# Reading a Mixed Surface: A Nanobody Against a DUF2939 Domain

How does a small protein hold on to a surface that is greasy in one spot and charged in the next? The target here is the DUF2939 domain-containing protein from a Chthoniobacterales bacterium, and the site offers both kinds of chemistry. Helices present oily side chains with arginines and glutamates set among them, and a loop near the end of the chain adds a second, mostly nonpolar patch. A binder must cover the oily parts with oily side chains, yet leave no charge facing its own kind.

The binder is a nanobody, a single antibody domain that makes contact mainly through three loops, CDR1, CDR2 and CDR3. Everything below, structures and outcomes alike, is computed by a structure prediction model; none of it has been tested at the bench.

Target sequence: MNRGSDGVSALPSTFKISFYAGTLLAAILGLWLAQLWQADKQVRLHTEHFLAQIAERDWSGAGDFIAAEYQDDWGHDRKEVLNRLHLVLRFFTSLTITPAHPQVSANAPAGWWSAKVQIAGEGSEFTREIVDRVNGVTEPFVLHWQRQSWRPWDWKLIRVSNPGLKIPERGF

Starting nanobody sequence: EVQLVESGGGLVQAGESLRLSCAASGSSGSFFMMGWYRQPPGKQREGVAAIFLGDFELYAESVKGRFAISKANAKNTVYLQMNSLRPEDTAVYYCKVTRNFQDYWGQGTQVTVSS

The two are predicted to dock like this:
């Protein structure tokens, strides 16, 4: 029975101080973790890493960011968008993707990243033409993210849109 | 297995036109890319024109404004209209199509432009 040590009032103020100090530290840590897991921060980080995977032409890595239910405004599913990126970007030996003034908005479990995108790179015979076509798109790309579970870091890309870019649903 | 047959090559004078065609057989599927490449004498094969993503067309800088690529989806055929031909356009022209990350090449057709 430890009632004797709890009943010794020589420590009640010390116990209260330690309890409030511990509670304050837990609250600070909890706030820090909540800030780290904020939806807008997660959307921005996921987009940055996704674009980095595309710039490295790491299609397996890029695919890990795309939801199985992905469907864009052009009718492409996850496999189709990865294949099209791969086929177009295979001409590059180096590729840089630079968003201009990206805007992030989130209302969990949904999130949006929007920016005009500029690319630069070196490569084979169609590389300059691809750069000119991508850099000529005047409307911002919008990447639509969705949290996939209760885990605050579990976000996948579900849709890409650009109101100024029309790609036929049927391709080759 | 996809088989490609190019046609339409030949000998022409500078300033004249040719139209190349490439028919794909042995496949009912869609292609992600259909395009034309050329190999000038003693040089590496280079891209000339391609259709991506349906109607997205790319052209090499040296042929922009002179060459036009088009397709006939019902026939699985891609065309290259070559206008204002120059002696430096002399090359073997190859058709290429891509499906499921497999590239299929034609046998090539000779285009010779005399001055």
């Amino acid at each position: 029975m430890n009632r004797g040590s709890d009943g010794v009032s020589a420590l009640p103020s010390t116990f209260k101080i330690s309890f409030y100090a511990g509670t304050l530290l837990a609250a600070i840590l909890g706030l820090w973790l909540a800030q780290l897991w904020q939806a807008d921060k997660q959307v921005r980080l996921h987009t940055e890493h996704f674009l980095a995977q595309i710039a490295e032409r790491d299609w397996s890595g890029a695919g890990d960011f795309i939801a199985a239910e992905y469907q864009d405004d052009w009718g492409h599913d996850r496999k189709e968008v990865l294949n099209r990126l791969h086929l177009v970007l295979r001409f590059f030996t180096s590729l840089t993707i630079t968003p201009a003034h990206p805007q992030v908005s989130a209302n969990a479990p949904a999130g949006w990243w929007s920016a005009k995108v500029q690319i630069a790179g070196e490569g084979s015979e169609f590389t300059r033409e691809i750069v000119d076509r991508v850099n000529g798109v005047t409307e911002p790309f919008v990447l639509h993210w969705q949290r996939q579970s209760w885990r605050p870091w579990d976000w996948k890309l579900i849709r890409v849109s650009n109101p100024g870019l029309k790609i036929p649903e049927r391709g080759f | 297995e996809v088989q490609l047959v190019e046609s339409g090559g030949g000998l022409v004078q500078a300033g004249e036109s040719l139209r190349l065609s490439c028919a794909a057989s042995g496949s009912s599927g869609s292609f992600f890319m259909m395009g034309w490449y050329r190999q000038p004498p003693g040089k590496q094969r280079e891209g000339v024109a391609a259709i991506f993503l349906g109607d997205f067309e790319l052209y090499a800088e040296s042929v922009k404004g002179r060459f036009a690529i088009s397709k006939a989806n019902a026939k699985n055929t891609v065309y290259l209209q070559m206008n204002s031909l120059r002696p430096e356009d002399t090359a073997v022209y190859y058709c290429k199509v891509t499906r499921n990350f497999q590239d299929y090449w034609g046998q090539g057709t000779q285009v010779t432009v005399s001055s």

Residues are numbered straight along each chain, not by an antibody scheme. In the starting design, CDR2 covers the helices: its Phe52 touches the target's Val88 and Phe91, its Leu58 sits on Phe126 and Ile130, and its Phe56 lies against Arg133. From CDR3, Phe101 reaches Asn83, His86 and Leu87, while Asp103 forms a salt bridge with Arg90. From CDR1, Ser30 touches Phe172 in the loop patch, and Phe32 meets Asn83 and Leu87.

Each mutant is compared with the template, the best design so far. The first template is the starting design.

## 1. Methionine 34 to glycine, leucine 58 to tyrosine

What happens when a CDR1 side chain is removed and a CDR2 leucine becomes a larger, more polar aromatic? In the template, Met34 has no steady contact with the target, while Leu58 packs against the target's Phe126 and Ile130.

Result: This mutant is a far poorer predicted binder, and the template stays. The model finds no placement it trusts, so no new contacts can be read. Tyrosine's hydroxyl may suit the oily Phe126 and Ile130 less well than leucine does, but the two changes cannot be separated.

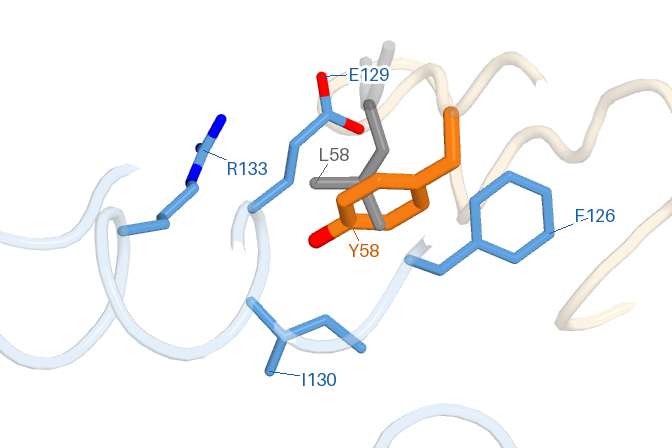
Leucine 58 to tyrosine, with the target's Phe126, Glu129, Ile130 and Arg133 (old side chain gray, new one orange, target residues blue). Here and below, any dashes link polar atoms that lie close in one sampled model; a bond that most other predictions lack is treated as absent in the text.

## 2. Aspartate 103 to arginine

Can the charge at the end of CDR3 be reversed? Asp103 is negative and forms a salt bridge with the target's positive Arg90.

Result: Predicted affinity is much lower, and the template is kept. The binding pose is no longer confident. The likely reason is charge: the change gives up an attraction and brings one arginine towards another.

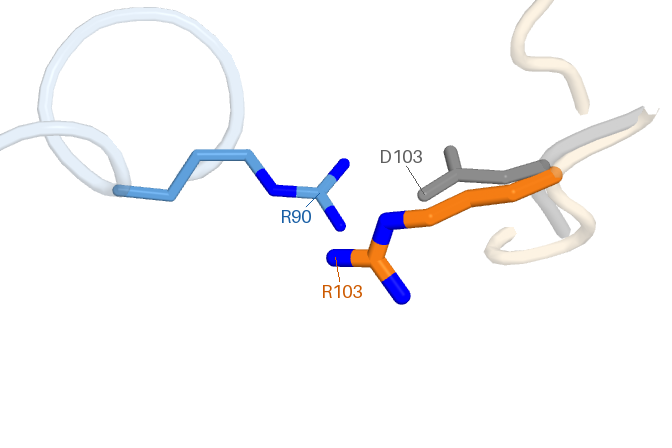
Aspartate 103 to arginine, laid onto the earlier design's pose, with the target's Arg90.

## 3. Aspartate 103 to glutamine

If the charge is removed rather than reversed, is a polar side chain enough? Glutamine can still form hydrogen bonds, but it cannot provide the negative half of the salt bridge with Arg90.

Result: The change is predicted to weaken binding severely, and the template stands. Again the model offers no reliable pose. Since neutral glutamine does badly as well as positive arginine, the negative charge itself seems to matter here.

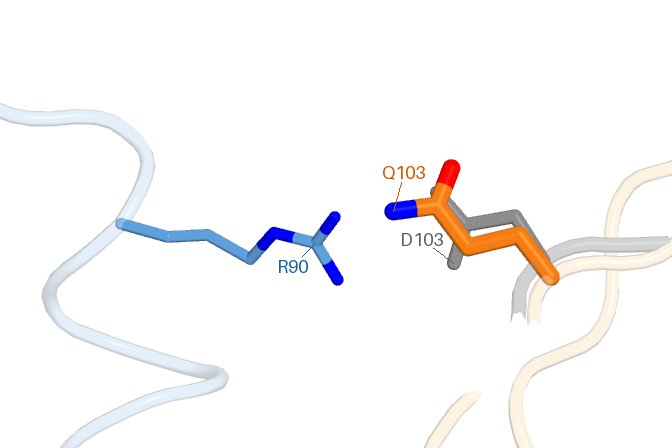
Aspartate 103 to glutamine, laid onto the earlier design's pose, with the target's Arg90.

## 4. Serine 30 to tyrosine, isoleucine 51 to tyrosine

Would two added aromatics gain more of the loop patch? Ser30, in CDR1, is a small residue resting on the target's Phe172. Ile51, in CDR2, has no steady contact.

Result: Predicted binding is essentially unchanged, so the template is not replaced. Tyr30 now touches Gly171 instead of Phe172, and Tyr51 finds no steady partner. One contact is exchanged for another, which fits the flat outcome.

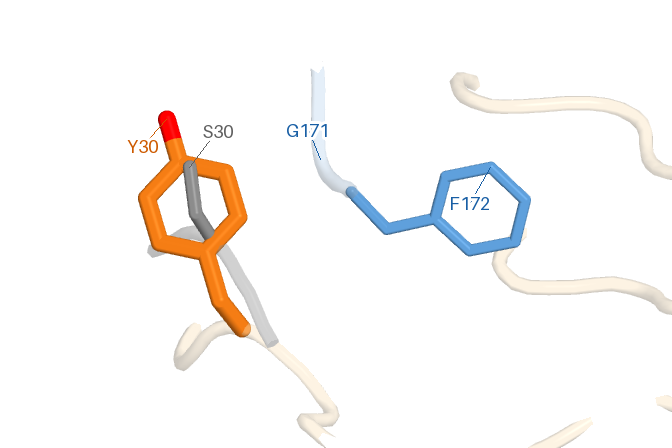
Serine 30 to tyrosine, with the target's Gly171 and Phe172.

## 5. Serine 30 to asparagine

What does a modest polar side chain do at the same CDR1 position? The template still has Ser30 against Phe172.

Result: By the model, this mutant is about as likely to bind as the template, which stays in place. Asn30 has no steady contact, and the backbone hydrogen bond from the binder's Glu61 to the target's Glu129 is also lost. Position 30 probably sits at a tolerant edge of the interface, as tyrosine made no difference there either.

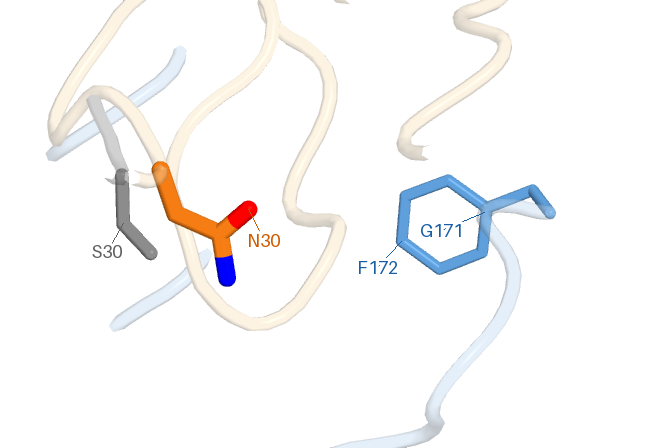
Serine 30 to asparagine, with the target's Gly171 and Phe172.

## 6. Glutamate 57 to threonine, aspartate 103 to tryptophan

Can a large aromatic stand in for the acid at 103, while a CDR2 glutamate becomes a small polar residue? Glu57 holds the target's Arg133 through a hydrogen bond from its backbone, not its side chain. Asp103 has its salt bridge with Arg90.

Result: The pair makes a far poorer predicted binder, and the template remains. No dependable pose emerges. Tryptophan cannot supply the negative charge that Arg90 had, which may explain much of the loss, though the share due to threonine 57 is unknown.

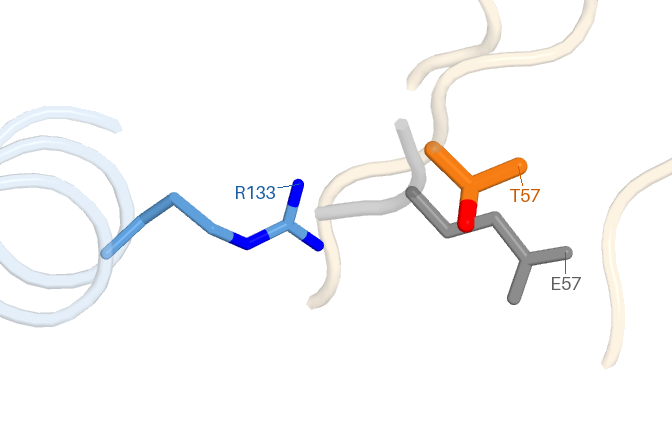
Glutamate 57 to threonine, with the target's Arg133.

## 7. Phenylalanine 52 to tryptophan, phenylalanine 101 to tyrosine

Do other aromatics serve as well as these two phenylalanines? Phe52, in CDR2, packs on the target's Val88 and Phe91. Phe101, in CDR3, covers Asn83, His86 and Leu87.

Result: Predicted affinity is lower, and the template holds its place. The model is unsure where the mutant sits, so the contacts do not show which change is to blame.

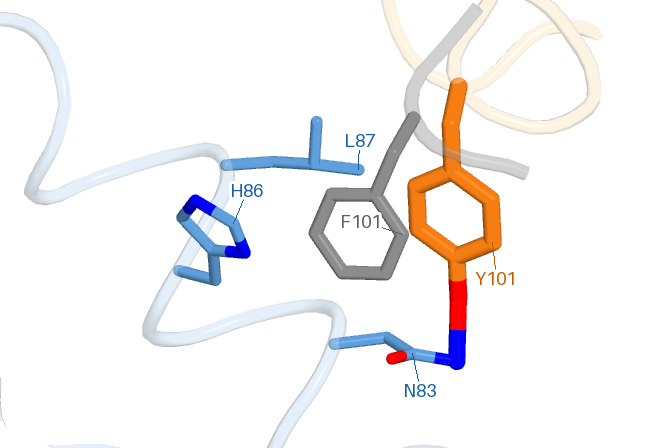
Phenylalanine 101 to tyrosine, with the target's Asn83, His86 and Leu87.

## 8. Phenylalanine 101 to tyrosine

What does the CDR3 change do alone? Only a hydroxyl is added to the ring that covers Asn83, His86 and Leu87.

Result: This mutant is less likely to bind, by the model, and the template stays. Its pose is again uncertain. The added polar group may be unwelcome beside Leu87. Tyrosine 101 is therefore harmful in prediction without any help, while the effect of tryptophan 52 remains unresolved.

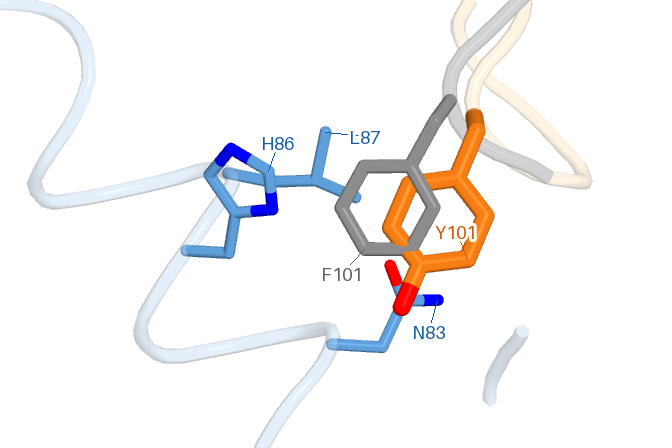
Phenylalanine 101 to tyrosine as a single change, with the target's Asn83, His86 and Leu87.

## 9. Leucine 58 to threonine, aspartate 103 to glutamine

How does the interface respond when an oily contact and a charged one change together? Leu58 lies on Phe126 and Ile130, and Asp103 pairs with Arg90.

Result: The double change is predicted to weaken binding, and the template is retained. No trusted pose is available. Glutamine 103 was already damaging alone, so the loss is no surprise, but what the smaller, more polar threonine 58 contributes cannot be told.

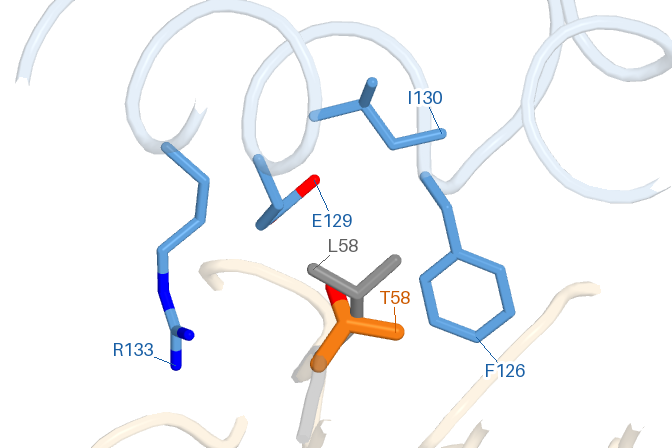
Leucine 58 to threonine, laid onto the earlier design's pose, with the target's Phe126, Glu129, Ile130 and Arg133.

## 10. Phenylalanine 32 to leucine, phenylalanine 101 to leucine

Must the residues around the target's Leu87 be aromatic, or only oily? Phe32 touches Asn83 and Leu87, and Phe101 touches Asn83, His86 and Leu87.

Result: This mutant is a better predicted binder and becomes the new template, carrying Leu32 and Leu101. Leu101 keeps all three contacts, while Leu32 keeps only Leu87. Elsewhere, Asp55 now touches the target's Pro168 and Lys64 forms a salt bridge with Glu129, though Glu61 loses its backbone hydrogen bond to Glu129. Leucine probably suits this patch because it stays nonpolar, but the two changes share the credit.

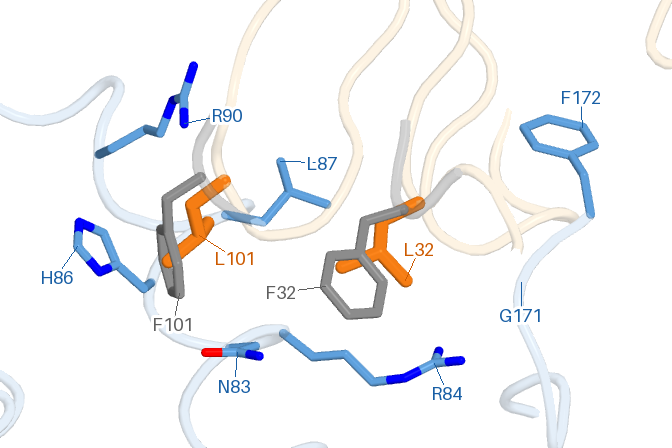
Phenylalanines 32 and 101 to leucine, with the target's Asn83, Arg84, His86, Leu87, Arg90, Gly171 and Phe172.

## 11. Leucine 58 to serine, leucine 101 to tyrosine

Can two leucines give way to residues bearing hydroxyls? In the new template, Leu58 packs on Phe126, Glu129 and Ile130, and Leu101 on Asn83, His86 and Leu87.

Result: Predicted affinity falls steeply, and the template does not change. The model has no firm pose to show. Both changes put polar groups where oily contacts had been, a plausible cause, though the blame cannot be divided.

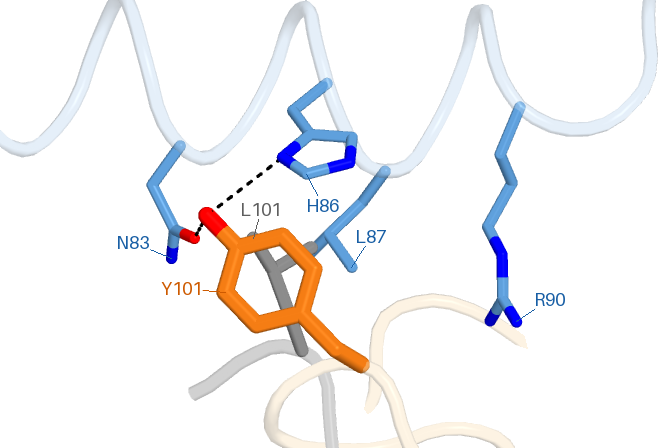
Leucine 101 to tyrosine, with the target's Asn83, His86, Leu87 and Arg90.

## 12. Phenylalanine 56 to tryptophan

Is there use for a larger aromatic in CDR2? Phe56 touches the target's Arg133 and Ile167.

Result: The change is predicted to strengthen binding by a large margin, and Trp56 joins the template. It keeps Arg133 and takes up Val134 in place of Ile167. Nearby, Leu32 gains Arg84, while Tyr37 and Phe52 both gain Phe126. Tryptophan's broad ring likely offers more surface to both the oily and the charged neighbors.

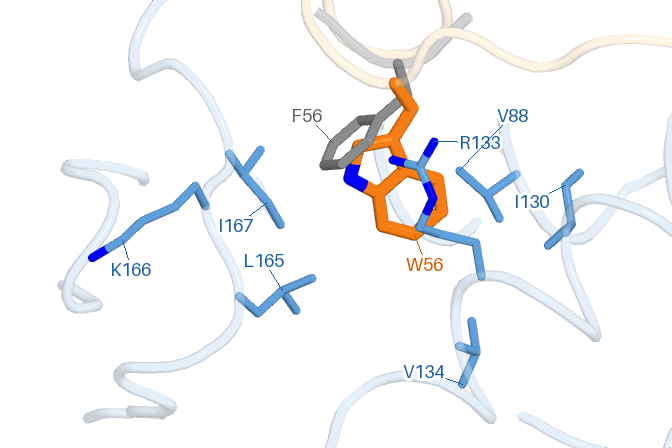
Phenylalanine 56 to tryptophan, with the target's Val88, Ile130, Arg133, Val134, Leu165, Lys166 and Ile167.

## 13. Methionine 34 to isoleucine, tryptophan 56 to isoleucine

Would a compact, oily side chain do the work of that tryptophan? Trp56 touches Arg133 and Val134, and Met34 now packs on Phe172.

Result: This is a much poorer predicted binder, and the template keeps Met34 and Trp56. Ile34 still touches Phe172, but Ile56 reaches only Arg133. Leu32 loses Arg84, and Tyr37 loses Glu125 and Phe126. Two new contacts, a backbone hydrogen bond from Tyr59 to Glu129 and Val78 against Phe172, do not make up for this. The smaller residue at 56 is the likelier cause, since position 34 keeps its contact, but the pair was not split.

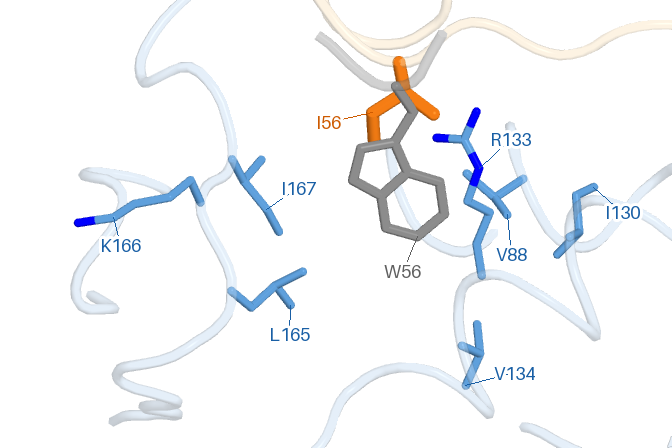
Tryptophan 56 to isoleucine, with the target's Val88, Ile130, Arg133, Val134, Leu165, Lys166 and Ile167.

## 14. Glycine 54 to methionine

Is there room for a long side chain at the CDR2 glycine? Gly54 makes only slight contact with Pro168, Gly171 and Phe172.

Result: Predicted affinity is lower, and the template stays. Met54 does pack on Pro168, but its neighbors shift: Phe52 exchanges Phe126 for Val88, Leu53 loses Val88, and Asp55 loses Pro168. The added bulk probably disturbs more than it gains.

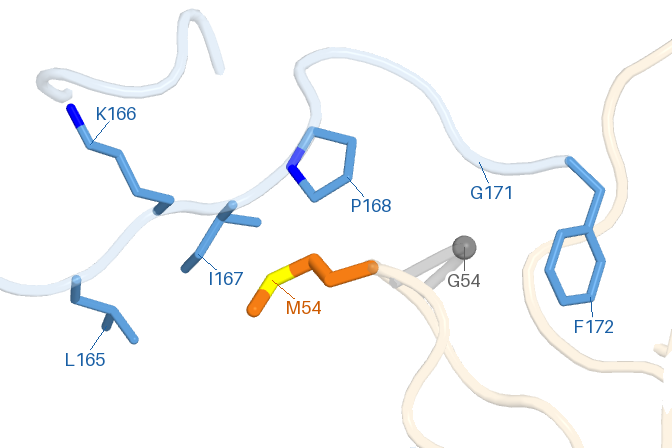
Glycine 54 to methionine, with the target's Leu165, Lys166, Ile167, Pro168, Gly171 and Phe172.

## 15. Leucine 53 to glutamine, leucine 58 to histidine

Can CDR2 afford polar residues at two of its leucines? Leu53 packs on Arg84 and Val88, and Leu58 on Phe126, Glu129 and Ile130.

Result: The mutant is far less likely to bind, by the model, and the template is unchanged. Its pose cannot be relied on. Replacing two oily side chains with polar ones probably costs nonpolar packing, but neither change was tried alone.

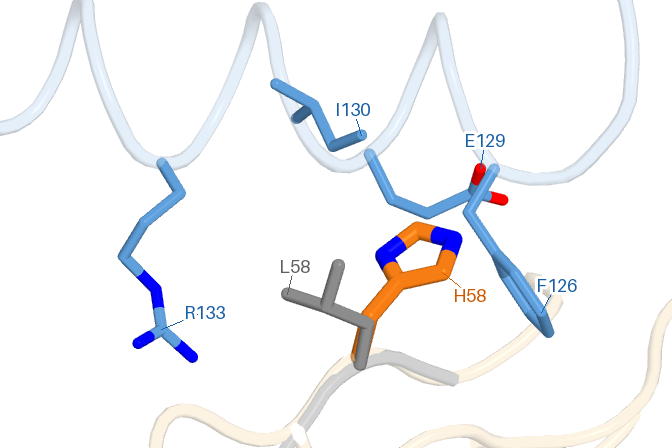
Leucine 58 to histidine, laid onto the earlier design's pose, with the target's Phe126, Glu129, Ile130 and Arg133.

## 16. Phenylalanine 31 to isoleucine, aspartate 55 to methionine

What if an acid beside the loop patch becomes oily, while a CDR1 aromatic becomes a smaller oily residue? Phe31 packs on Phe172 and shares a backbone-to-backbone hydrogen bond with it. Asp55 touches Pro168.

Result: The pair is a better predicted binder and becomes the template. Ile31 keeps both interactions with Phe172, and Met55 touches Ile167 as well as Pro168. Leu32 gains Asn83, and Tyr59 gains a backbone hydrogen bond to Glu129, although Lys75 now lies near the like-charged Arg170. An oily side chain at 55 plausibly suits its nonpolar neighbors better than an acid, but the gain belongs to the pair.

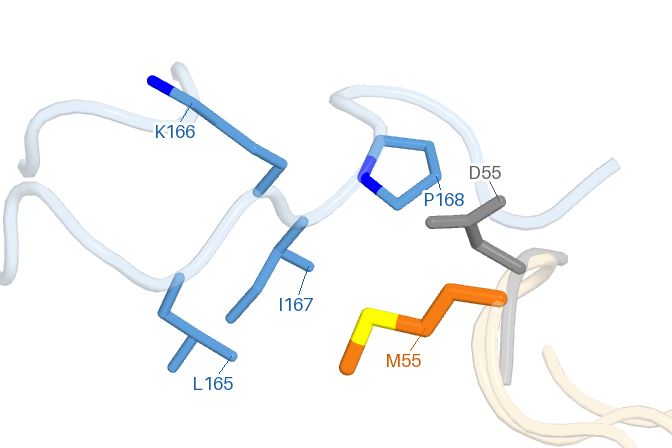
Aspartate 55 to methionine, with the target's Leu165, Lys166, Ile167 and Pro168.

## The best design

This last template is the best design overall. It carries Ile31, Leu32, Met55, Trp56 and Leu101, and it is a far better predicted binder than the starting nanobody, with a confidently modelled interface.

Final nanobody sequence: EVQLVESGGGLVQAGESLRLSCAASGSSGSILMMGWYRQPPGKQREGVAAIFLGMWELYAESVKGRFAISKANAKNTVYLQMNSLRPEDTAVYYCKVTRNLQDYWGQGTQVTVSS

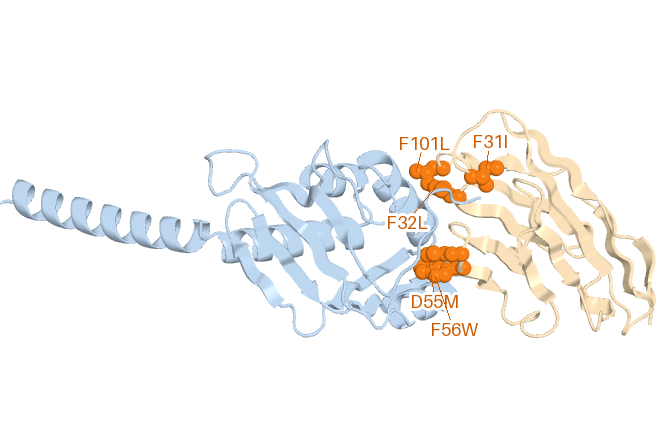
The whole final complex, with the target in pale blue, the binder in pale orange, and the side chains that differ from the start as orange spheres.

## What this target wants from a binder

The predictions favor an oily CDR2 with a large aromatic at 56, where tryptophan spans Arg133 and Val134; phenylalanine does less well, and isoleucine fared badly in a paired change. Leucine at 58 looks valuable over Phe126 and Ile130: tyrosine, threonine, serine and histidine all appeared in weaker mutants, though always beside another change. Leucine at 53 carries a similar, equally provisional lesson. Methionine at 55 suits Ile167 and Pro168, with the credit shared with isoleucine 31. Glycine is preferred over methionine at 54.

In CDR3, position 103 needs a negative charge for Arg90. Arginine and glutamine each fail alone in prediction, and tryptophan did no better in a pair. Position 101 needs an oily side chain without a hydroxyl; leucine serves well there, in company with leucine 32. Position 30 matters little.

What to avoid, then, is a positive charge facing Arg90, polar groups over the oily helix patch, and bulk where CDR2 turns at glycine 54.